Designing a minibinder against the UmuC domain of Rev1

A phenylalanine on a helix of the target stood out at this site, its ring bordered by side chains from the first and third helices of a 69-residue minibinder. The target was the UmuC domain of the DNA repair protein Rev1 from Schizosaccharomyces pombe. Every structure and binding effect described here was computed rather than measured.

Target sequence: LLHVDFDCFFASVSTRFSHELRLKPVAVAHGIKNSEIASCNYEARKFGIKNGMYVGTAKNLCPSLRVVDYDFGAYESVSREFYTILVNTLHDYIKVISIDEALLDITSSVSSFQDCFEIAESIRSQVREKTNCEVSVGIGPNVLLARLALRKAKPHNVYSLSIENVFDVLSPLSVQDLPGVG

Starting binder: DDDDDDDEEEYEKLAKRAEAAFKAFIDSESSLLGPKTRERLLSALSSILALPTPKARLKGFVRFFGGRR

The predicted pose of the binder on its target:
């Protein structure tokens, strides 16, 4: 299975036509002080900014933070391009999770994890080309492992887990007690 | 001079735009949605629309669009 998800969907869509803004801290919220941040890009997260934080608090952490308003029409438009790409790339079952997230069952179309990786990179490339947004892809033999792989893939990457290697991935984290940072 | 809860008219406009986008998403992907997924999305829409204030409805749509609870 492939688990496909946009990174910071609202923020990514709002900055998709500006390479400059992509490199700056950006958050999506309505208003300038007492409104809650709905989405923020990875540059903003470096300052400790999080979804749910008030804009005023976020601007204290990052005075240069760019705050943009919701654009639900744009979110829907990007989602439509995303699902068009998925349908055109695959003939297999697509399970819609949300406007920005899907599961793809490609077991009938592939014979190896290398084939899965190539499909995942093809989807990422097409989404980037058509929408100027990035997706991440988790590859796994079931829903749980595909979701875990997606968490490891973020941001802007592909990661695969198999039954053979999940043991190695989980064991070092358990032994080393590494911080769970995204 | 803040722009929070006192601007209920703006929250209503945003909530209506979010509602329209949610409905457009369901309609656009109708051939891709199975009966169970479509029912799940329509149930979510009904639950969000039942919330008492436009600010609460906007938060409901924002949470759903972000793919999180």
């Amino acid at each position: 299975l492939l688990h496909v998800d946009f990174d910071c969907f609202f923020a990514s869509v709002s900055t998709r036509f500006s390479h400059e803004l992509r490199l700056k801290p950006v958050a999506v919220a309505h208003g300038i002080k007492n409104s809650e941040i709905a989405s923020c890009n990875y540059e903003a997260r470096k300052f400790g900014i999080k979804n749910g934080m008030y804009v005023g608090t976020a601007k204290n952490l990052c005075p240069s933070l760019r705050v943009v308003d919701y654009d639900f029409g744009a979110y829907e438009s990007v989602s439509r391009e995303f699902y068009t790409i998925l349908v055109n790339t695959l003939h297999d079952y697509i399970k819609v999770i949300s406007i920005d997230e899907a599961l793809l069952d490609i077991t009938s179309s592939v014979s190896s994890f290398q084939d899965c990786f190539e499909i995942a990179e093809s989807i990422r490339s097409q989404v980037r080309e058509k929408t100027n947004c990035e997706v991440s892809v988790g590859i796994g033999p079931n829903v749980l492992l595909a979701r875990l792989a997606l968490r490891k893939a973020k941001p802007h990457n592909v990661y695969s887990l198999s039954i053979e290697n999940v043991f190695d991935v989980l064991s070092p984290l358990s032994v080393q007690d590494l911080p769970g940072v995204g | 001079d803040d722009d929070d809860d006192d601007d209920e008219e703006e929250y209503e406009k945003l909530a209506k735009r979010a509602e329209a986008a949610f409905k457009a998403f369901i309609d656009s992907e109708s051939s891709l949605l199975g009966p169970k997924t479509r029912e799940r999305l329509l149930s979510a829409l009904s639950s969000i629309l039942a919330l008492p204030t436009p600010k609460a409805r906007l938060k409901g749509f924002v949470r759903f669009f972000g793919g999180r609870r």

That phenylalanine, target F72, met binder A18, A21, L58, V62 and F65. Further along the binder's first helix, F25 and L32 lay against target Y83 and V96. Each trial made one or more mutations in the template, meaning the best binder so far.

Trial 1, E10Q+A21R+V62M, gave a large predicted loss. In the binder's first helix, E10 had grazed target H30 and A21 had rested on F72, while V62 in the third helix had fitted against target F10, A38, Y70 and F72. The mutant could not be placed reliably on the target. Longer side chains may have crowded F72, but the mutations cannot be judged separately.

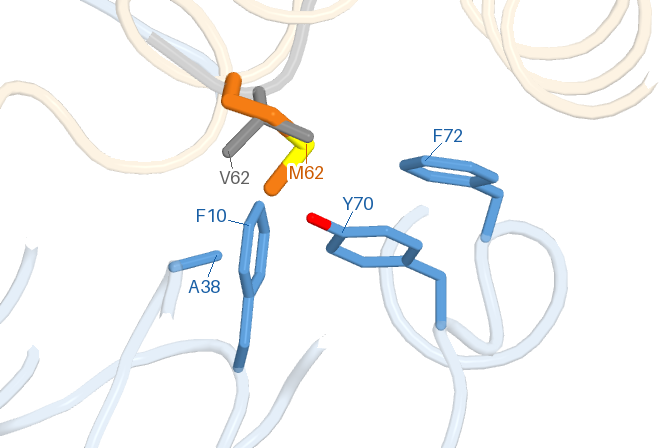
V62M beside target F10, A38, Y70 and F72, with the old side chain in gray, the new one in orange and target residues in blue. Throughout, dashed lines are the polar contacts of just the one model drawn; only those that persist from model to model count as bonds in the text.

In trial 2, F25V was predicted to weaken binding greatly. The binder's ring had spanned target Y83, V96, S98 and I99, whereas valine reached only E76 and I99. Binder L32 also lost target V96. Valine was probably too short to cover this largely hydrophobic patch.

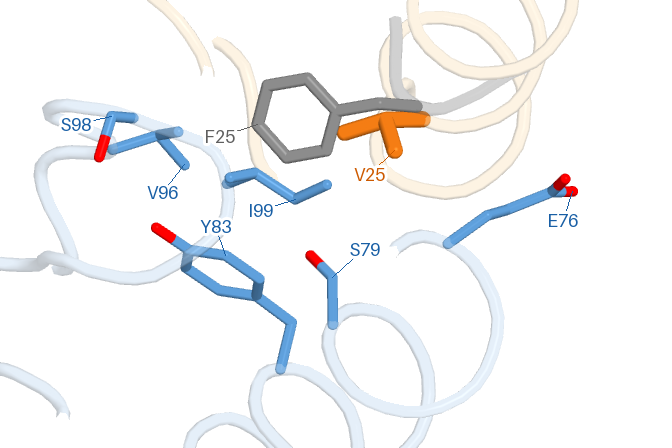
F25V with target E76, S79, Y83, V96, S98 and I99.

D4T, in trial 3, was level with the template by the score. Neither aspartate nor threonine made a lasting contact from this position early in the first helix. Elsewhere, binder E10 met target H30 and binder S28 hydrogen-bonded to target R80, to no evident benefit.

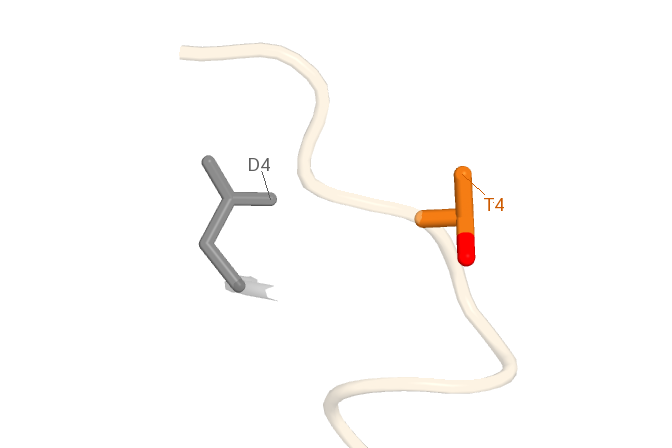
D4T, with the old binder superposed on the new pose and no target residue near enough to draw.

Trial 4 put D4Y at the same position and left predicted binding essentially unchanged. Even this large ring found no steady partner, which suggests that the position lay outside the working interface.

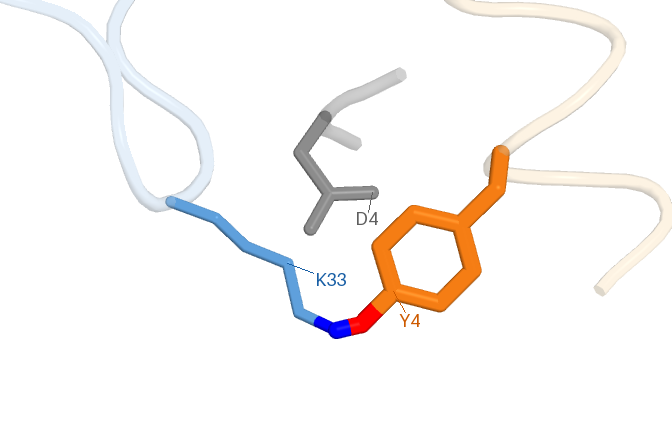
D4Y and target K33, with the old binder superposed on the new pose.

A18Y+A24V+F25V, in trial 5, was far inferior by the score. Binder A18 had touched target F72, A24 had touched E76, and F25 had covered the patch around Y83. No dependable model of the new complex emerged. F25V had been very costly alone and could account for the result, leaving the effect of the two enlarged side chains unknown.

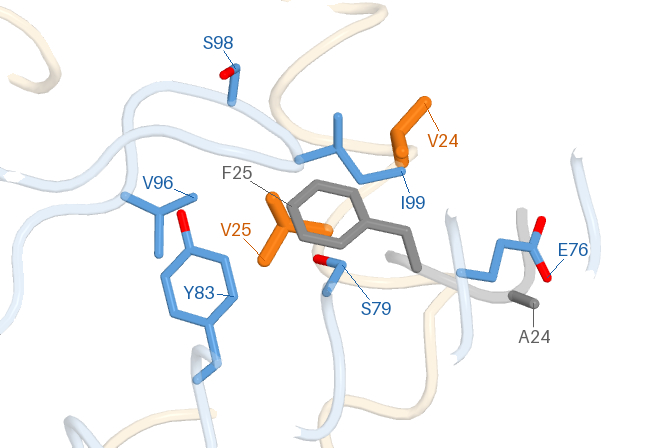
F25V and A24V with target E76, S79, Y83, V96, S98 and I99.

Trial 6, D2S+A21S+K59Y, brought neither a predicted gain nor a loss. Binder S2 lacked the aspartate's hydrogen bond to target N34, while S21 stayed against target F72 and added a hydrogen bond to its backbone. In the third helix, Y59 replaced the lysine's salt bridge to target E36 with packing and a hydrogen bond to that residue's backbone. These exchanges were either minor or cancelled out.

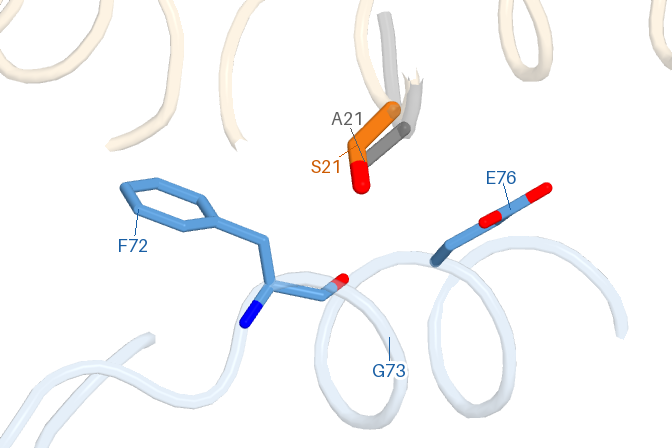
A21S beside target F72, G73 and E76.

In trial 7, K59N made no appreciable difference to the prediction. Asparagine gave up the salt bridge to target E36 and put nothing in its place. The ion pair apparently contributed little, as is common where water competes for both charges.

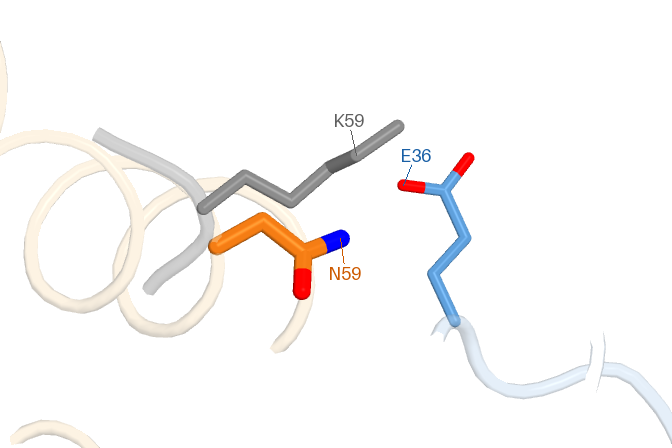
K59N and target E36.

Trial 8 tested F25L, and the predicted loss was large. Like valine, leucine touched target E76 and I99 but missed Y83, V96 and S98. Binder L32 lost target V87 and V96, and new contacts from binder S28 and L33 did not compensate. Hydrophobicity alone seemed insufficient without the breadth of the ring.

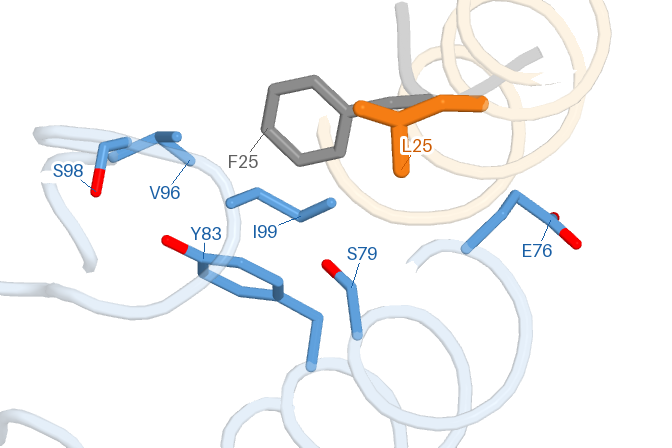
F25L with target E76, S79, Y83, V96, S98 and I99.

D2R+D4G+F65I, in trial 9, scored on a par with the template. Binder position 2 lost its hydrogen bond to target N34, and position 4 remained out of contact. In the third helix, I65 kept the phenylalanine's contacts with target F10 and I99 but not F72, which binder R17 now touched. In this combination, at least, an aliphatic side chain could stand in for the ring.

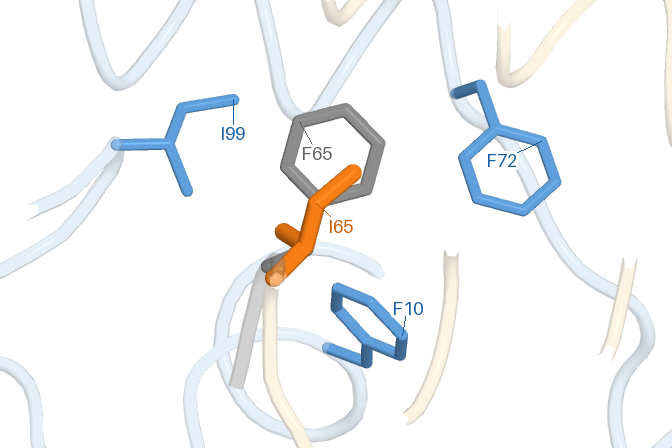
F65I beside target F10, F72 and I99.

Trial 10, D3F+A18F+S28N, was predicted to weaken binding. Binder F3 found no partner where aspartate had brushed target G31 and I32, and N28 settled against target R80. F18 reached beyond target F72 to F10 and Y70. Despite further new contacts along the first helix, binder Y11, A21 and A24 lost target H30, F72 and E76, respectively. The ring at position 18 may have wedged the helix away, although it was not tested alone.

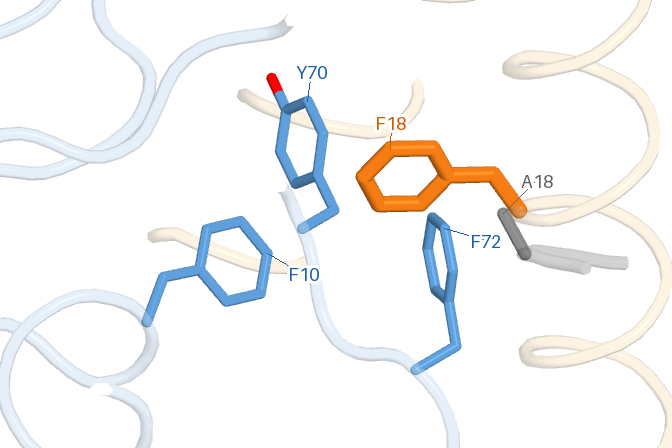
A18F with target F10, Y70 and F72.

R40Q, in trial 11, was neutral by the score. From the binder's second helix, arginine had hydrogen-bonded to the backbone of target V96 and I97, in a strand. The shorter glutamine made no stable contact, and binder V62 lost target A38. Those hydrogen bonds therefore looked dispensable.

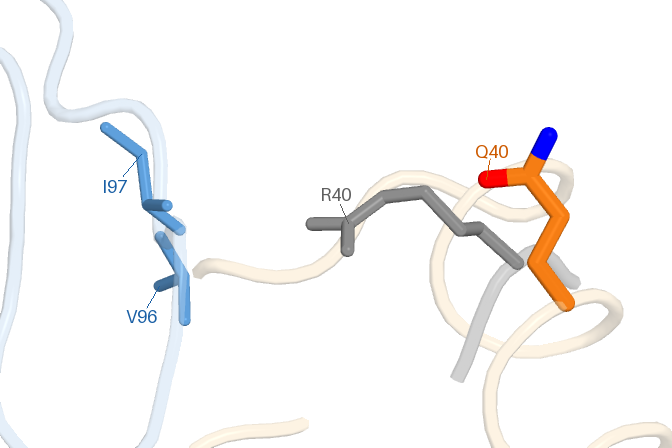
R40Q beside target V96 and I97.

Trial 12 combined D2S+D7E+V62I and was inferior by the score. Binder S2 and E7 made no steady contacts, and D2S had already been tolerated in trial 6. Suspicion thus falls on I62, which kept target F10 and Y70 but lost A38 and F72. One extra carbon may have spoiled a close fit among the rings, though the trial did not isolate it.

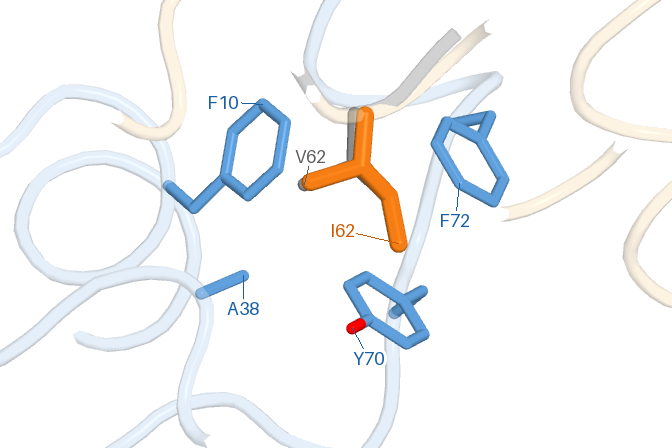
V62I with target F10, A38, Y70 and F72.

With D2S+T37N+R40Y in trial 13, predicted binding stayed about the same. Binder S2 again lacked the bond to target N34. In the second helix, N37 lay against target V96, which threonine had only skimmed, and hydrogen-bonded to the backbone of I94 and V96. Y40 rested on target V96 and I97 and kept a bond to the I97 backbone. The binder shifted, however, and among other changes its F25 traded target V96 and S98 for S79, while its Y11 left target H30. The new contacts may simply have offset the lost ones.

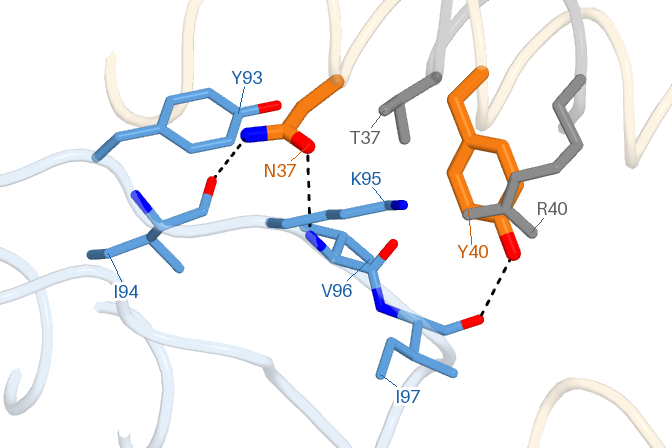
R40Y and T37N along target Y93, I94, K95, V96 and I97.

In trial 14, S28Q+V62M+G66Y produced a large predicted loss. Binder Q28 gained a hydrogen bond to target R80, and M62 kept target F10, Y70 and F72 but lost A38. Y66, replacing a loop glycine that had scarcely reached target F10, pressed against F10, F72 and I99. Meanwhile binder A24, L32 and L58 lost target E76, V96 and F72, respectively. Overfilling of the aromatic cluster would fit both this result and trial 1, which shared V62M, but no single mutation can be blamed.

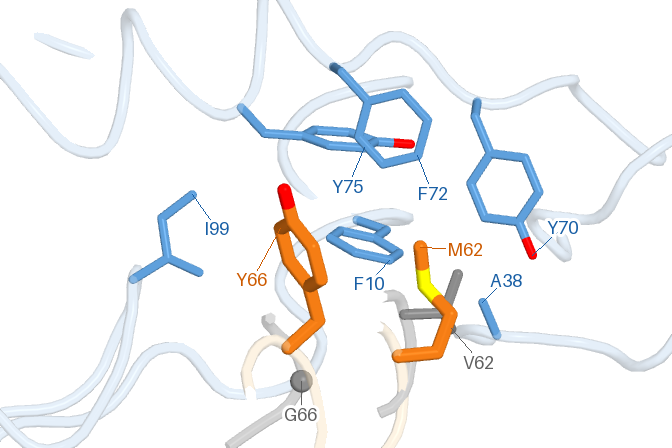
V62M and G66Y with target F10, A38, Y70, F72, Y75 and I99.

F25I, in trial 15, was predicted to weaken binding sharply. Isoleucine behaved like valine and leucine, touching target E76 and I99 while giving up Y83, V96 and S98. With all three, binder L32 also lost target V96, so the phenylalanine probably both covered the patch and helped seat the end of its helix.

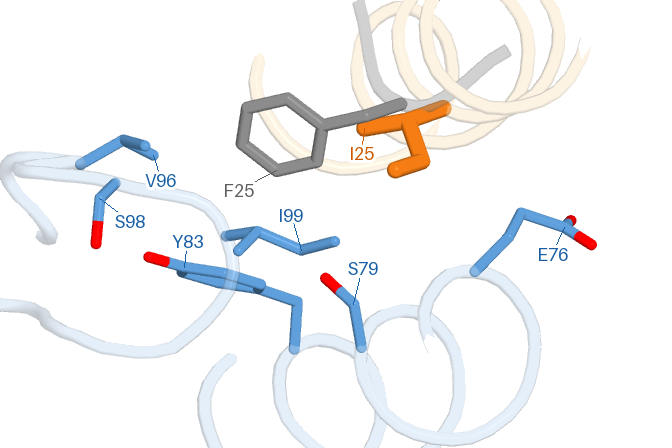
F25I with target E76, S79, Y83, V96, S98 and I99.

Trial 16, L14W, came out as a predicted loss. In the first helix, leucine had lain against target H30 and Y70, and tryptophan kept both while adding D69 and F72. Farther away, some contacts formed, but binder L32 lost target V96 and binder V62 lost target A38. The local contacts do not explain the result, though the bulky indole may have disturbed the overall fit.

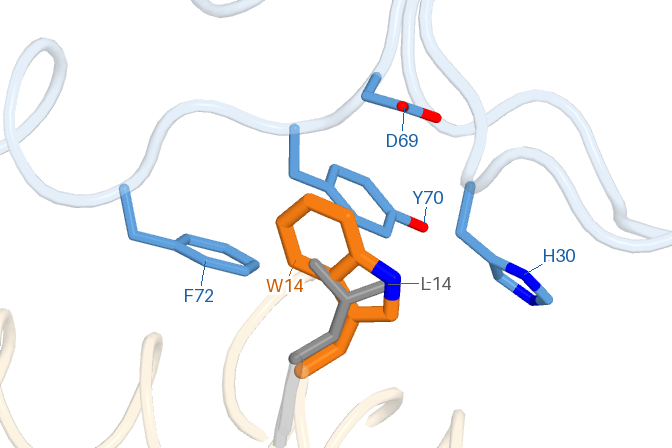
L14W beside target H30, D69, Y70 and F72.

R17S+A24K+S28A, in trial 17, was superior by the score and replaced the starting design as the template. All three positions lay in the binder's first helix. S17 lightly touched target F72, as arginine had, and also G73. K24 kept the alanine's contact with target E76, and A28, like serine, only grazed E76 and R80. Such similar contacts offer no clear explanation. Lysine near a glutamate could improve charge complementarity, although no salt bridge appeared, and alanine favors a helix more than serine does. The credit belongs to the set.

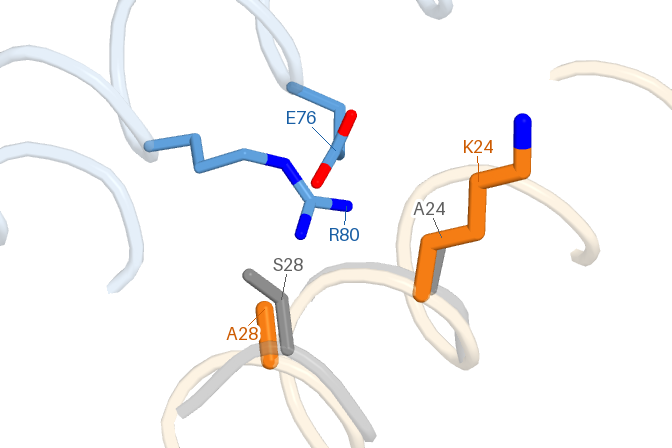
A24K and S28A with target E76 and R80.

Trial 18 added R68F to that template and was predicted to strengthen binding, so it too was kept. Arginine in the binder's C-terminal loop had held no steady contact. Phenylalanine lay against target E36, I37 and A38, and its main chain hydrogen-bonded to that of A38, while binder V62 gave up its own contact with A38. The ring probably anchored a loose tail where the two backbones could pair.

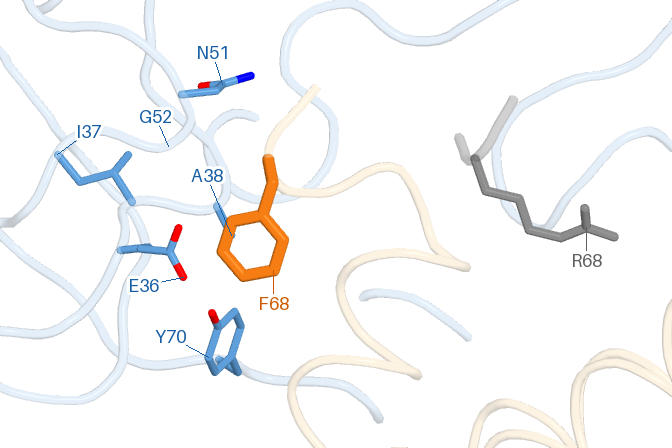
R68F with target E36, I37, A38, N51, G52 and Y70, the old binder superposed on the new pose.

The best design overall carried R17S+A24K+S28A+R68F. It was superior to the start by the score, and its interface was modelled with confidence.

Final binder: DDDDDDDEEEYEKLAKSAEAAFKKFIDAESSLLGPKTRERLLSALSSILALPTPKARLKGFVRFFGGFR

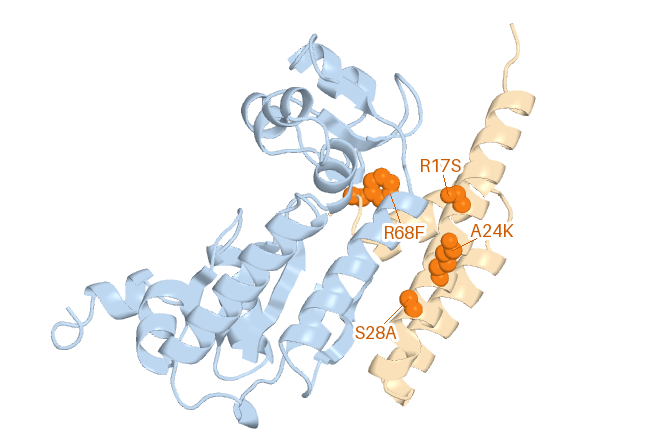
The final complex, with the target in pale blue, the binder in pale orange and side chains that differ from the start as orange spheres.

For this target, the predictions favor a binder that covers two hydrophobic patches without overfilling them. The patch around target Y83, V96 and I99 calls for phenylalanine at binder position 25, with L32 alongside; valine, leucine and isoleucine at 25 each brought a large predicted loss. The cluster of target F10, Y70 and F72 suits compact side chains, with leucine at binder position 14, small residues at 18 and 21, and valine at 62, plus a hydrophobic residue at 65. Extra bulk at 14, 18, 21, 62 or 66 is best avoided, although only L14W was tested alone.

At the edges, the predictions favor binder S17, K24 and A28 together, and a phenylalanine at 68 that can lie along target E36 to A38. They give little reason to work on binder positions 2 and 4, or to protect the polar contacts of R40 and K59. Added contacts were most useful to predicted binding when they came from an idle position and left the existing hydrophobic fit largely intact.